Student: The target is a DUF427 domain-containing protein from Rhodospirillaceae: MSLPNPAPGFLKHSDRSMNYSHSDKTIKVLFNEAILATTKGCIILIEENYSPVIYIPADDIRFEFMEKTQCSTYCPFKGTASYWNIKSDQNFEENAAWSYLDPFDEALIIRGYLAFYPNKVSAINIY

The starting nanobody is: QVQLQESGGGLVQPGGSLRLSCAASGFTFSIKYESWVRQAPGEGREWVSGILPSGGYTDYADSVKGRFTIARDNVKNTLYLLMDSLKSDDTAVYYCAKILLRVTPNSVTVTTSWGQGTQVTVSS

Predicted starting complex, target first:
């Protein structure tokens, strides 16, 4: 058990709500001719006033197409995000996926999962 | 779910003091954060102060630092806001809020429970 690590954002933003839910639907992420990920183990994040975000287990991602970058961003509700490029043959997208590798307590359910920007992949299909 | 009941509001003169209380009843899985938020007529909600229920960490909006004190009585499950040196700008409805974390095998949800509010009026 790690020491408590509560998200500081909720202290000042009392009206923020978030829901993380497991889904057993099949998710497939496409980048041109490549399949970057196939999973039945995703987590869907729903936040008020934001589009849903699909988080994919790292074990279901083909990391031969992924290149970790030095980019990071901070979210006071989730933690610090790490980023990956997508590279496949002649195609490249910079910082196209992110993950919280050491999230705050409230986001532990998505620890190590990756999410993709929909506009930086060819498709995120749900079956 | 948890139910919240504020009390202690009223009419005071500038420079006066009030103590607001927020009693909680009912039970929920986890309370992560507790806060006071106020809303003056014609304005949006303004966060006033917050406290972590597990520790002594507290924080205040700049507009109330040095004048307001947030405190918690864990035995009575009651949140307090001690307000000193009140000014006309402090006139508002004051709400207590508790941010709740609910964990099930398939989900994690963060939501907020709010009280009904208590009116504080500082007459000039």
């Amino acid at each position: 058990m790690s020491l408590p690590n509560p998200a500081p954002g909720f202290l000042k933003h009392s009206d923020r709500s978030m829901n993380y839910s497991h889904s057993d639907k099949t998710i497939k992420v496409l980048f041109n001719e490549a399949i970057l990920a196939t999973t039945k183990g995703c987590i869907i994040l729903i936040e008020e006033n934001y589009s849903p975000v699909i988080y994919i287990p790292a074990d279901d991602i083909r990391f031969e197409f992924m290149e970790k970058t030095q980019c990071s961003t901070y979210c006071p509700f989730k933690g610090t995000a790490s980023y990956w490029n997508i590279k496949s043959d002649q195609n490249f997208e910079e910082n196209a996926a992110w993950s919280y590798l050491d999230p705050f307590d409230e986001a532990l359910i998505i620890r190590g999962y990756l999410a993709f920007y929909p506009n930086k992949v060819s498709a995120i299909n749900i079956y | 779910q948890v139910q919240l009941q504020e009390s202690g509001g009223g009419l005071v003169q500038p420079g006066g003091s009030l103590r607001l209380s927020c009693a909680a009843s009912g039970f929920t899985f986890s309370i992560k954060y507790e806060s006071w938020v106020r809303q003056a007529p014609g304005e949006g909600r303004e966060w006033v102060s917050g406290i972590l229920p597990s520790g002594g960490y507290t924080d205040y909006a700049d507009s109330v630092k040095g004048r307001f004190t947030i405190a918690r009585d864990n035995v009575k499950n009651t949140l307090y806001l001690l307000m000193d040196s009140l000014k006309s700008d402090d006139t508002a409805v004051y709400y207590c809020a508790k941010i709740l974390l609910r964990v099930t095998p398939n989900s994690v949800t963060v939501t907020t429970s709010w009280g009904q509010g208590t009116q504080v009026t500082v007459s000039s």

Tutor: All structures and binding effects here are computed predictions, with no experimental measurement behind them.

Student: Numbering sequentially along each chain, what does the binder edit T109L do?

Tutor: T109, in CDR3, hydrogen-bonds to the target's N19. The mutant is a comparable predicted binder, so the starting design remains the current lead. Leucine rests against N19 instead, which suggests that the threonine's hydrogen bond is dispensable.

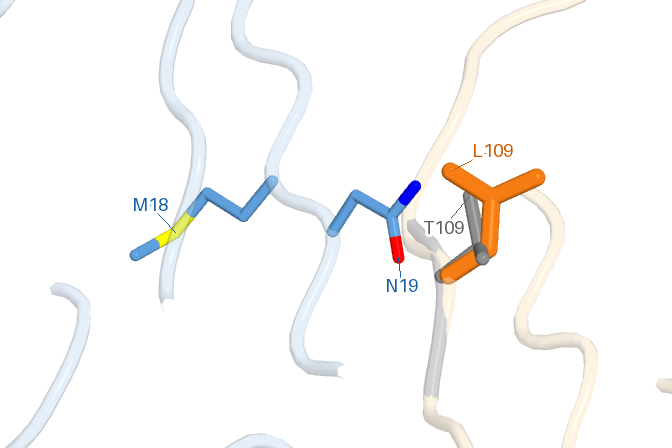
T109L beside target M18 and N19, with the old side chain gray, the new one orange and target residues blue. Each close-up shows one of several predicted models, with close polar atoms joined by dashes; the discussion ignores those that don't recur across predictions.

Student: What about S35D, V108L and T109I together?

Tutor: S35 in CDR1 hydrogen-bonds to target S14, and T109 to target N19. V108 in CDR3 pairs its backbone with target Y20 and packs against target Y20 and I109. This is a far poorer predicted binder, with no reliable placement on the target. Added charge or bulk may fit badly, but no single edit can be blamed.

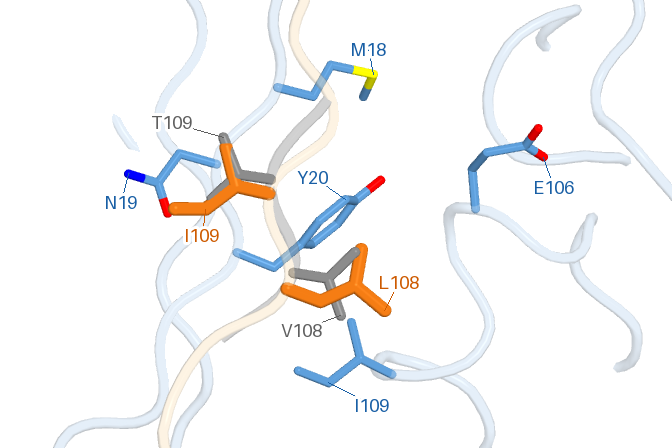
V108L and T109I near target M18, N19, Y20 and I109.

Student: And I99F alone?

Tutor: I99 in CDR3 lies against the target's F10 and S14. The edit makes a far poorer predicted binder. There is no trustworthy bound structure to inspect, though a rigid aromatic ring may be too large for the space that isoleucine fills.

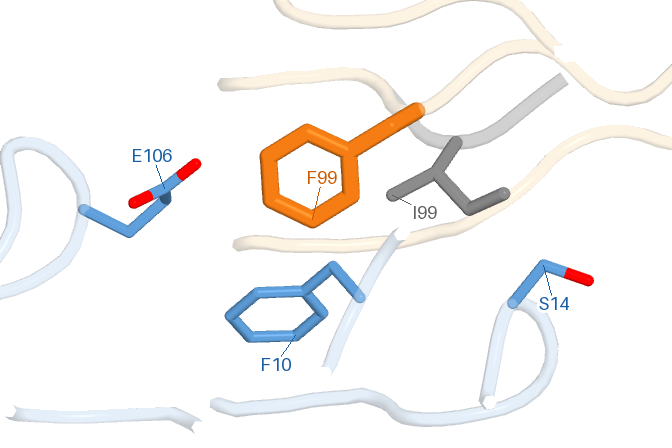
I99F with target F10, S14 and E106.

Student: How do D59S, S107R and V108Y fare?

Tutor: D59 in CDR2 forms a salt bridge with target K12, S107 in CDR3 touches target S21, and V108 sits against target Y20 and I109. The mutant is a much poorer predicted binder, and its position on the target is uncertain. Losing a charge pair could contribute, as could two bulky side chains on the CDR3 strand.

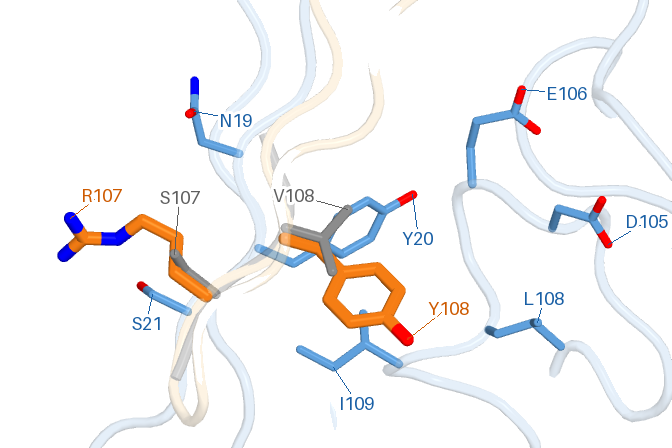
V108Y and S107R near target Y20, S21, E106 and I109.

Student: What happens with T109N?

Tutor: It replaces the threonine that hydrogen-bonds to target N19. The result is a better predicted binder and becomes the current lead. The asparagine only grazes target M18 and N19, so the contacts do not explain the gain.

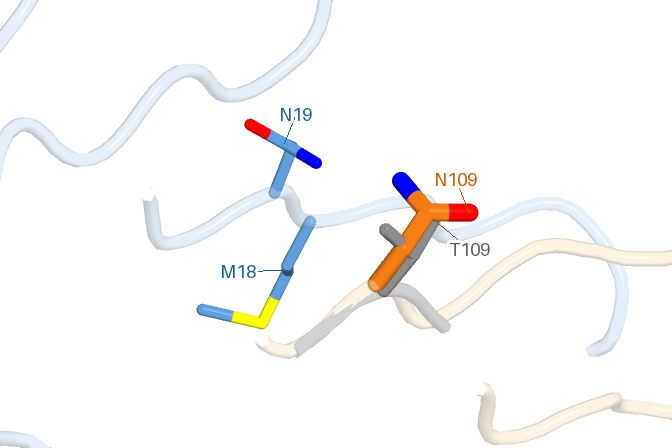
T109N beside target M18 and N19.

Student: With T109N kept, what does Y33A do?

Tutor: Y33 in CDR1 packs against target F10 and L11, and hydrogen-bonds to target E106 and the backbone of target A7. Predicted binding is about the same, and the edit is not kept. Alanine retains only the F10 contact, while the binder's K32 comes to rest on E106. The tyrosine apparently contributes less than its contacts suggest.

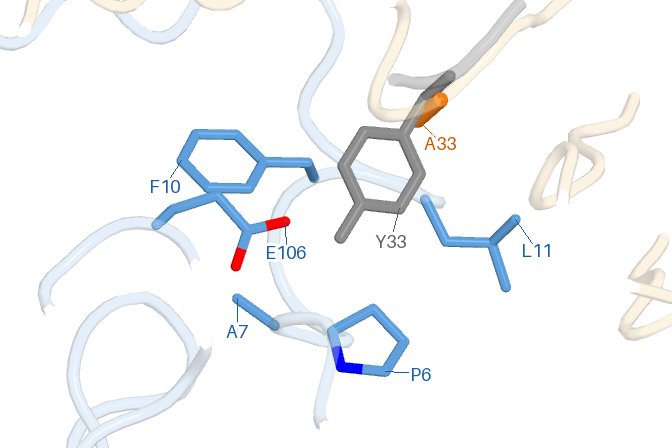
Y33A with target P6, A7, F10, L11 and E106.

Student: And V110I?

Tutor: V110 in CDR3 touches target F10 and E106, and its backbone hydrogen-bonds to that of target M18. Isoleucine gives a better predicted binder, so the current lead now carries T109N and V110I. It preserves those contacts and adds packing against M18. Its extra carbon probably fills a little spare hydrophobic space, while keeping the beta-branched shape that suits an extended strand.

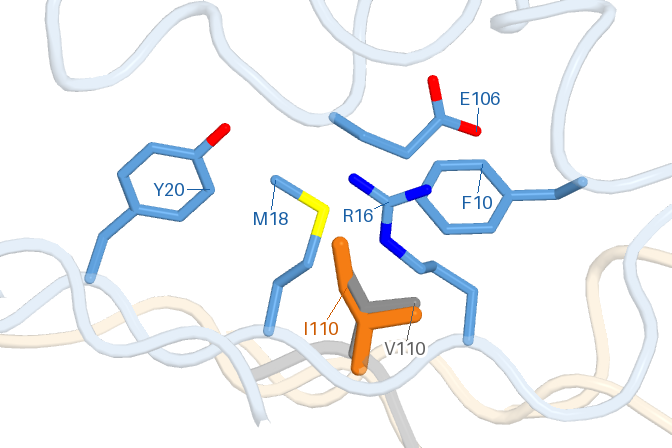
V110I among target F10, M18, Y20 and E106.

Student: What does D59Q do?

Tutor: D59 is the salt-bridge partner of target K12. This mutant is a poorer predicted binder than the current lead. Glutamine leans on target L11 and the bridge is gone, suggesting that a neutral amide cannot stand in for a negative charge beside that lysine.

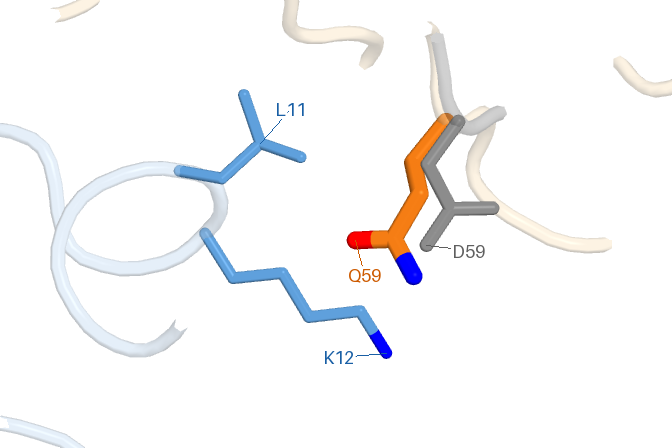
D59Q beside target L11 and K12.

Student: How about N106Y?

Tutor: The binder's N106, in CDR3, shares a backbone hydrogen bond with target H22. The mutant is neither a better nor a poorer predicted binder, and the current lead stands. Tyrosine makes the same bond, as might be expected of a contact that uses only main-chain atoms.

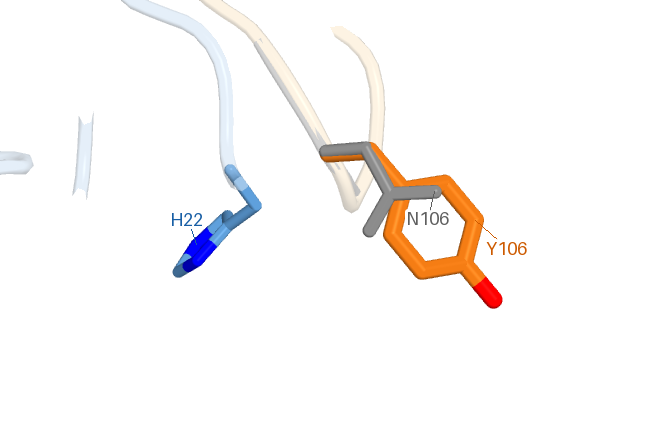
N106Y beside target H22.

Student: What comes of combining Y33W, S35I and I99L?

Tutor: In the current lead, Y33 contacts target A7, F10 and E106, S35 hydrogen-bonds to target S14, and I99 packs against F10 and S14. Together the edits yield a poorer predicted binder. Tryptophan spreads over target P6, A7, P8, F10 and L11 but loses E106. Isoleucine touches S14 without a hydrogen bond, and leucine keeps only F10. Elsewhere, binder K32 gains a salt bridge to target D105, and binder W47 replaces Y57 against L11. The lost polar contacts may outweigh the gains, though the edits cannot be separated.

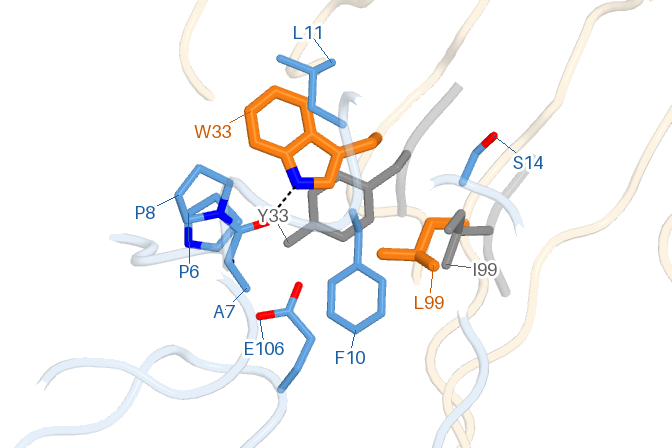
Y33W and I99L near target P6, A7, F10, L11, S14 and E106.

Student: And Y33S, I99L and V108I?

Tutor: Y33 and I99 both touch target F10, among other residues, and V108 lies on target Y20 and I109. This mutant is a far poorer predicted binder, with no dependable bound arrangement. Even conservative swaps change a side chain's shape, which may matter at positions 99 and 108, but neither swap is tested alone.

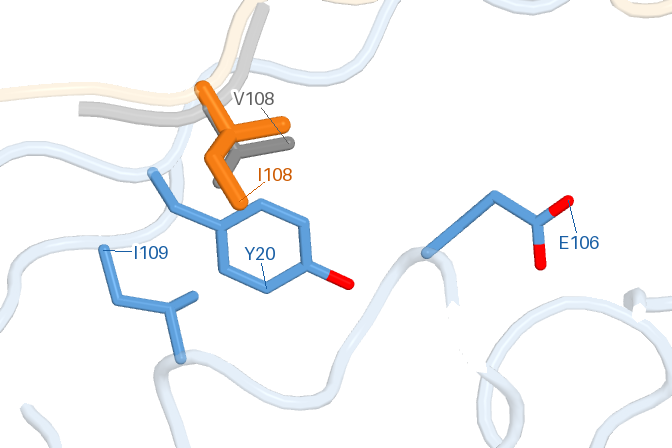
V108I with target Y20, E106 and I109.

Student: What about G55I?

Tutor: G55 in CDR2 has no consistent contact with the target. The mutant is an equivalent predicted binder, so the glycine stays. Isoleucine just brushes target P6, and the binder's L52 also settles against that proline, seemingly too little to make a difference.

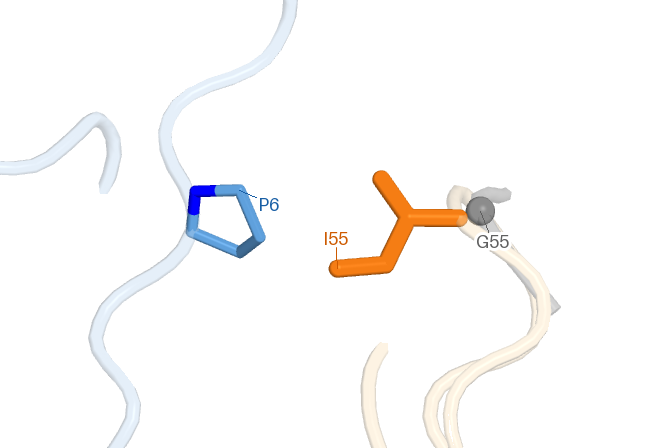
G55I beside target P6.

Student: How do Y33A, R102P and I110V behave together?

Tutor: Y33 contacts target A7, F10 and E106, R102 in CDR3 has no lasting target contact, and I110 packs against target F10, M18 and E106. The combination is a much poorer predicted binder and cannot be placed with confidence. Alanine at 33 with valine at 110 is tolerated in the earlier Y33A mutant, which differs from this one only at 102. That points to the proline, which may distort CDR3 by restricting its backbone.

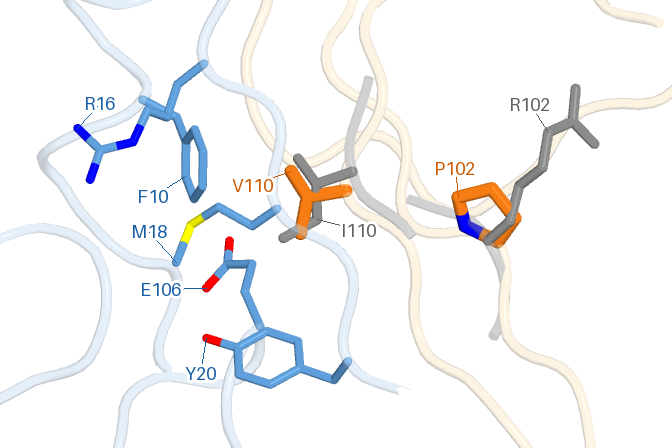
I110V and R102P, shown with target F10, M18, Y20 and E106.

Student: What does K32V do?

Tutor: K32 in CDR1 makes no stable target contact in the current lead. With valine there, the nanobody is a poorer predicted binder. Valine makes none either, so direct contacts offer no explanation. An effect on loop shape or overall charge is possible.

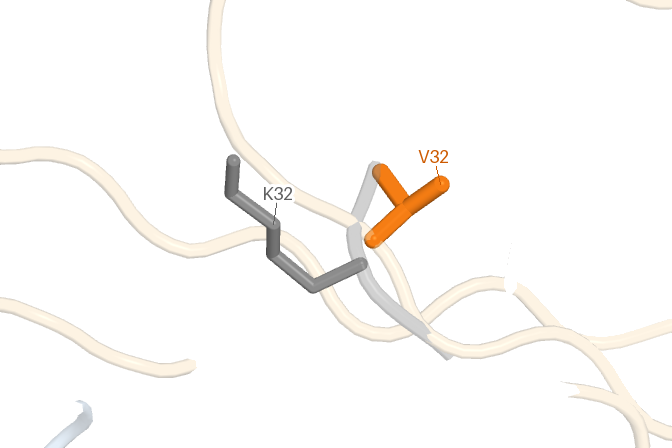
K32V, with no target residue close enough to be drawn.

Student: What about Y33A, G55I and N106Y together?

Tutor: Y33 touches target A7, F10 and E106, G55 has no regular partner, and N106 pairs with the backbone of target H22. This mutant is a far better predicted binder, and all three edits enter the current lead. A33 keeps the F10 contact, Y106 keeps the backbone bond, and I55 now packs against target P4 and P6. Binder S54 also reaches P4 and binder K32 meets E106, while binder W114 loses target D15.

Each edit is about neutral alone, although Y33A is tested singly only before V110I. Perhaps removing the bulky tyrosine lets CDR2 approach the target's prolines, whose nonpolar rings suit isoleucine. That is an inference, and the credit belongs to the combination.

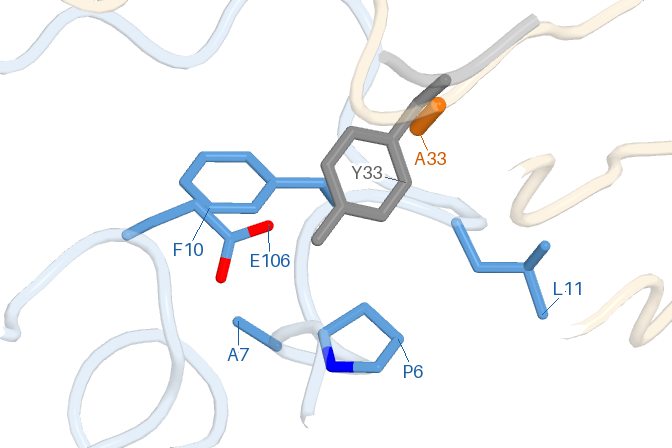
Y33A with target P6, A7, F10, L11 and E106.

Student: From there, what do Y106P, S107A and I110T do?

Tutor: Y106 bonds to the backbone of target H22, S107 touches target S21, and I110 packs against target F10, M18 and E106. The outcome is a far poorer predicted binder. Proline and alanine preserve their predecessors' contacts. Threonine keeps F10 and hydrogen-bonds with target S17 and M18, but stops packing against M18 and E106, and binder V108 no longer packs against target Y20. A polar group in this hydrophobic spot is a plausible cause, though the other edits may share the blame.

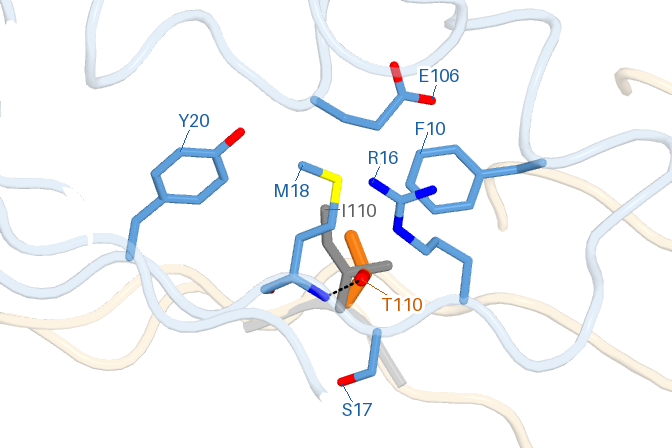
I110T among target F10, S17, M18, Y20 and E106.

Student: And D59Y?

Tutor: D59 still forms its salt bridge with target K12. Tyrosine makes a far poorer predicted binder. It lies against K12 but cannot complement its charge, so, as with glutamine, the missing carboxylate is the likely cause. The ring's bulk may add to the cost.

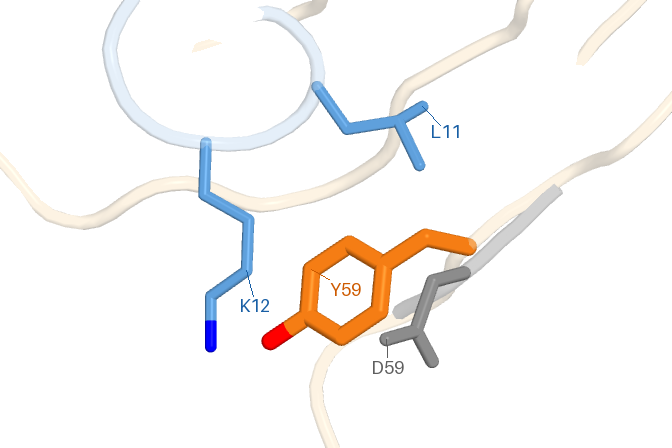
D59Y beside target L11 and K12.

Student: Which design is best overall?

Tutor: The current lead, with Y33A, G55I, N106Y, T109N and V110I. It is a far better predicted binder than the start, and its interface is modelled with confidence.

Its sequence is: QVQLQESGGGLVQPGGSLRLSCAASGFTFSIKAESWVRQAPGEGREWVSGILPSIGYTDYADSVKGRFTIARDNVKNTLYLLMDSLKSDDTAVYYCAKILLRVTPYSVNITTSWGQGTQVTVSS

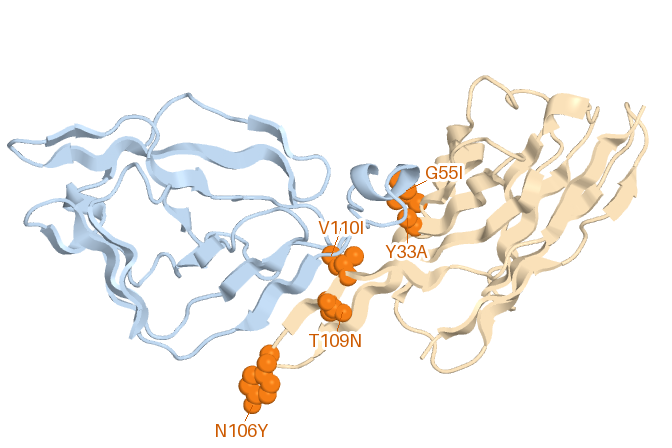
The whole final complex, with the target pale blue, the binder pale orange and side chains that differ from the start as orange spheres.

Student: So what does this target want from a binder?

Tutor: The predictions favor a CDR3 strand whose positions 106, 108 and 110 pair with the backbone of target H22, Y20 and M18. They favor closely fitting aliphatic side chains in that loop: valine at 108, and isoleucine at 99 and 110, both against target F10. Asparagine is preferred at binder position 109, for reasons the contacts leave unclear.

Outside CDR3, they favor aspartate at 59 opposite target K12, and the best design retains serine at 35, hydrogen-bonded to target S14. A small alanine at 33 and a hydrophobic isoleucine at 55, reaching target P4 and P6, are favored as a set with tyrosine at 106.

They argue against removing the charge at 59, an aromatic ring at 99, valine in place of lysine at 32, and proline at 102. Larger residues at 108 and a polar one at 110 also look unfavorable, though that evidence comes only from mutants with several edits.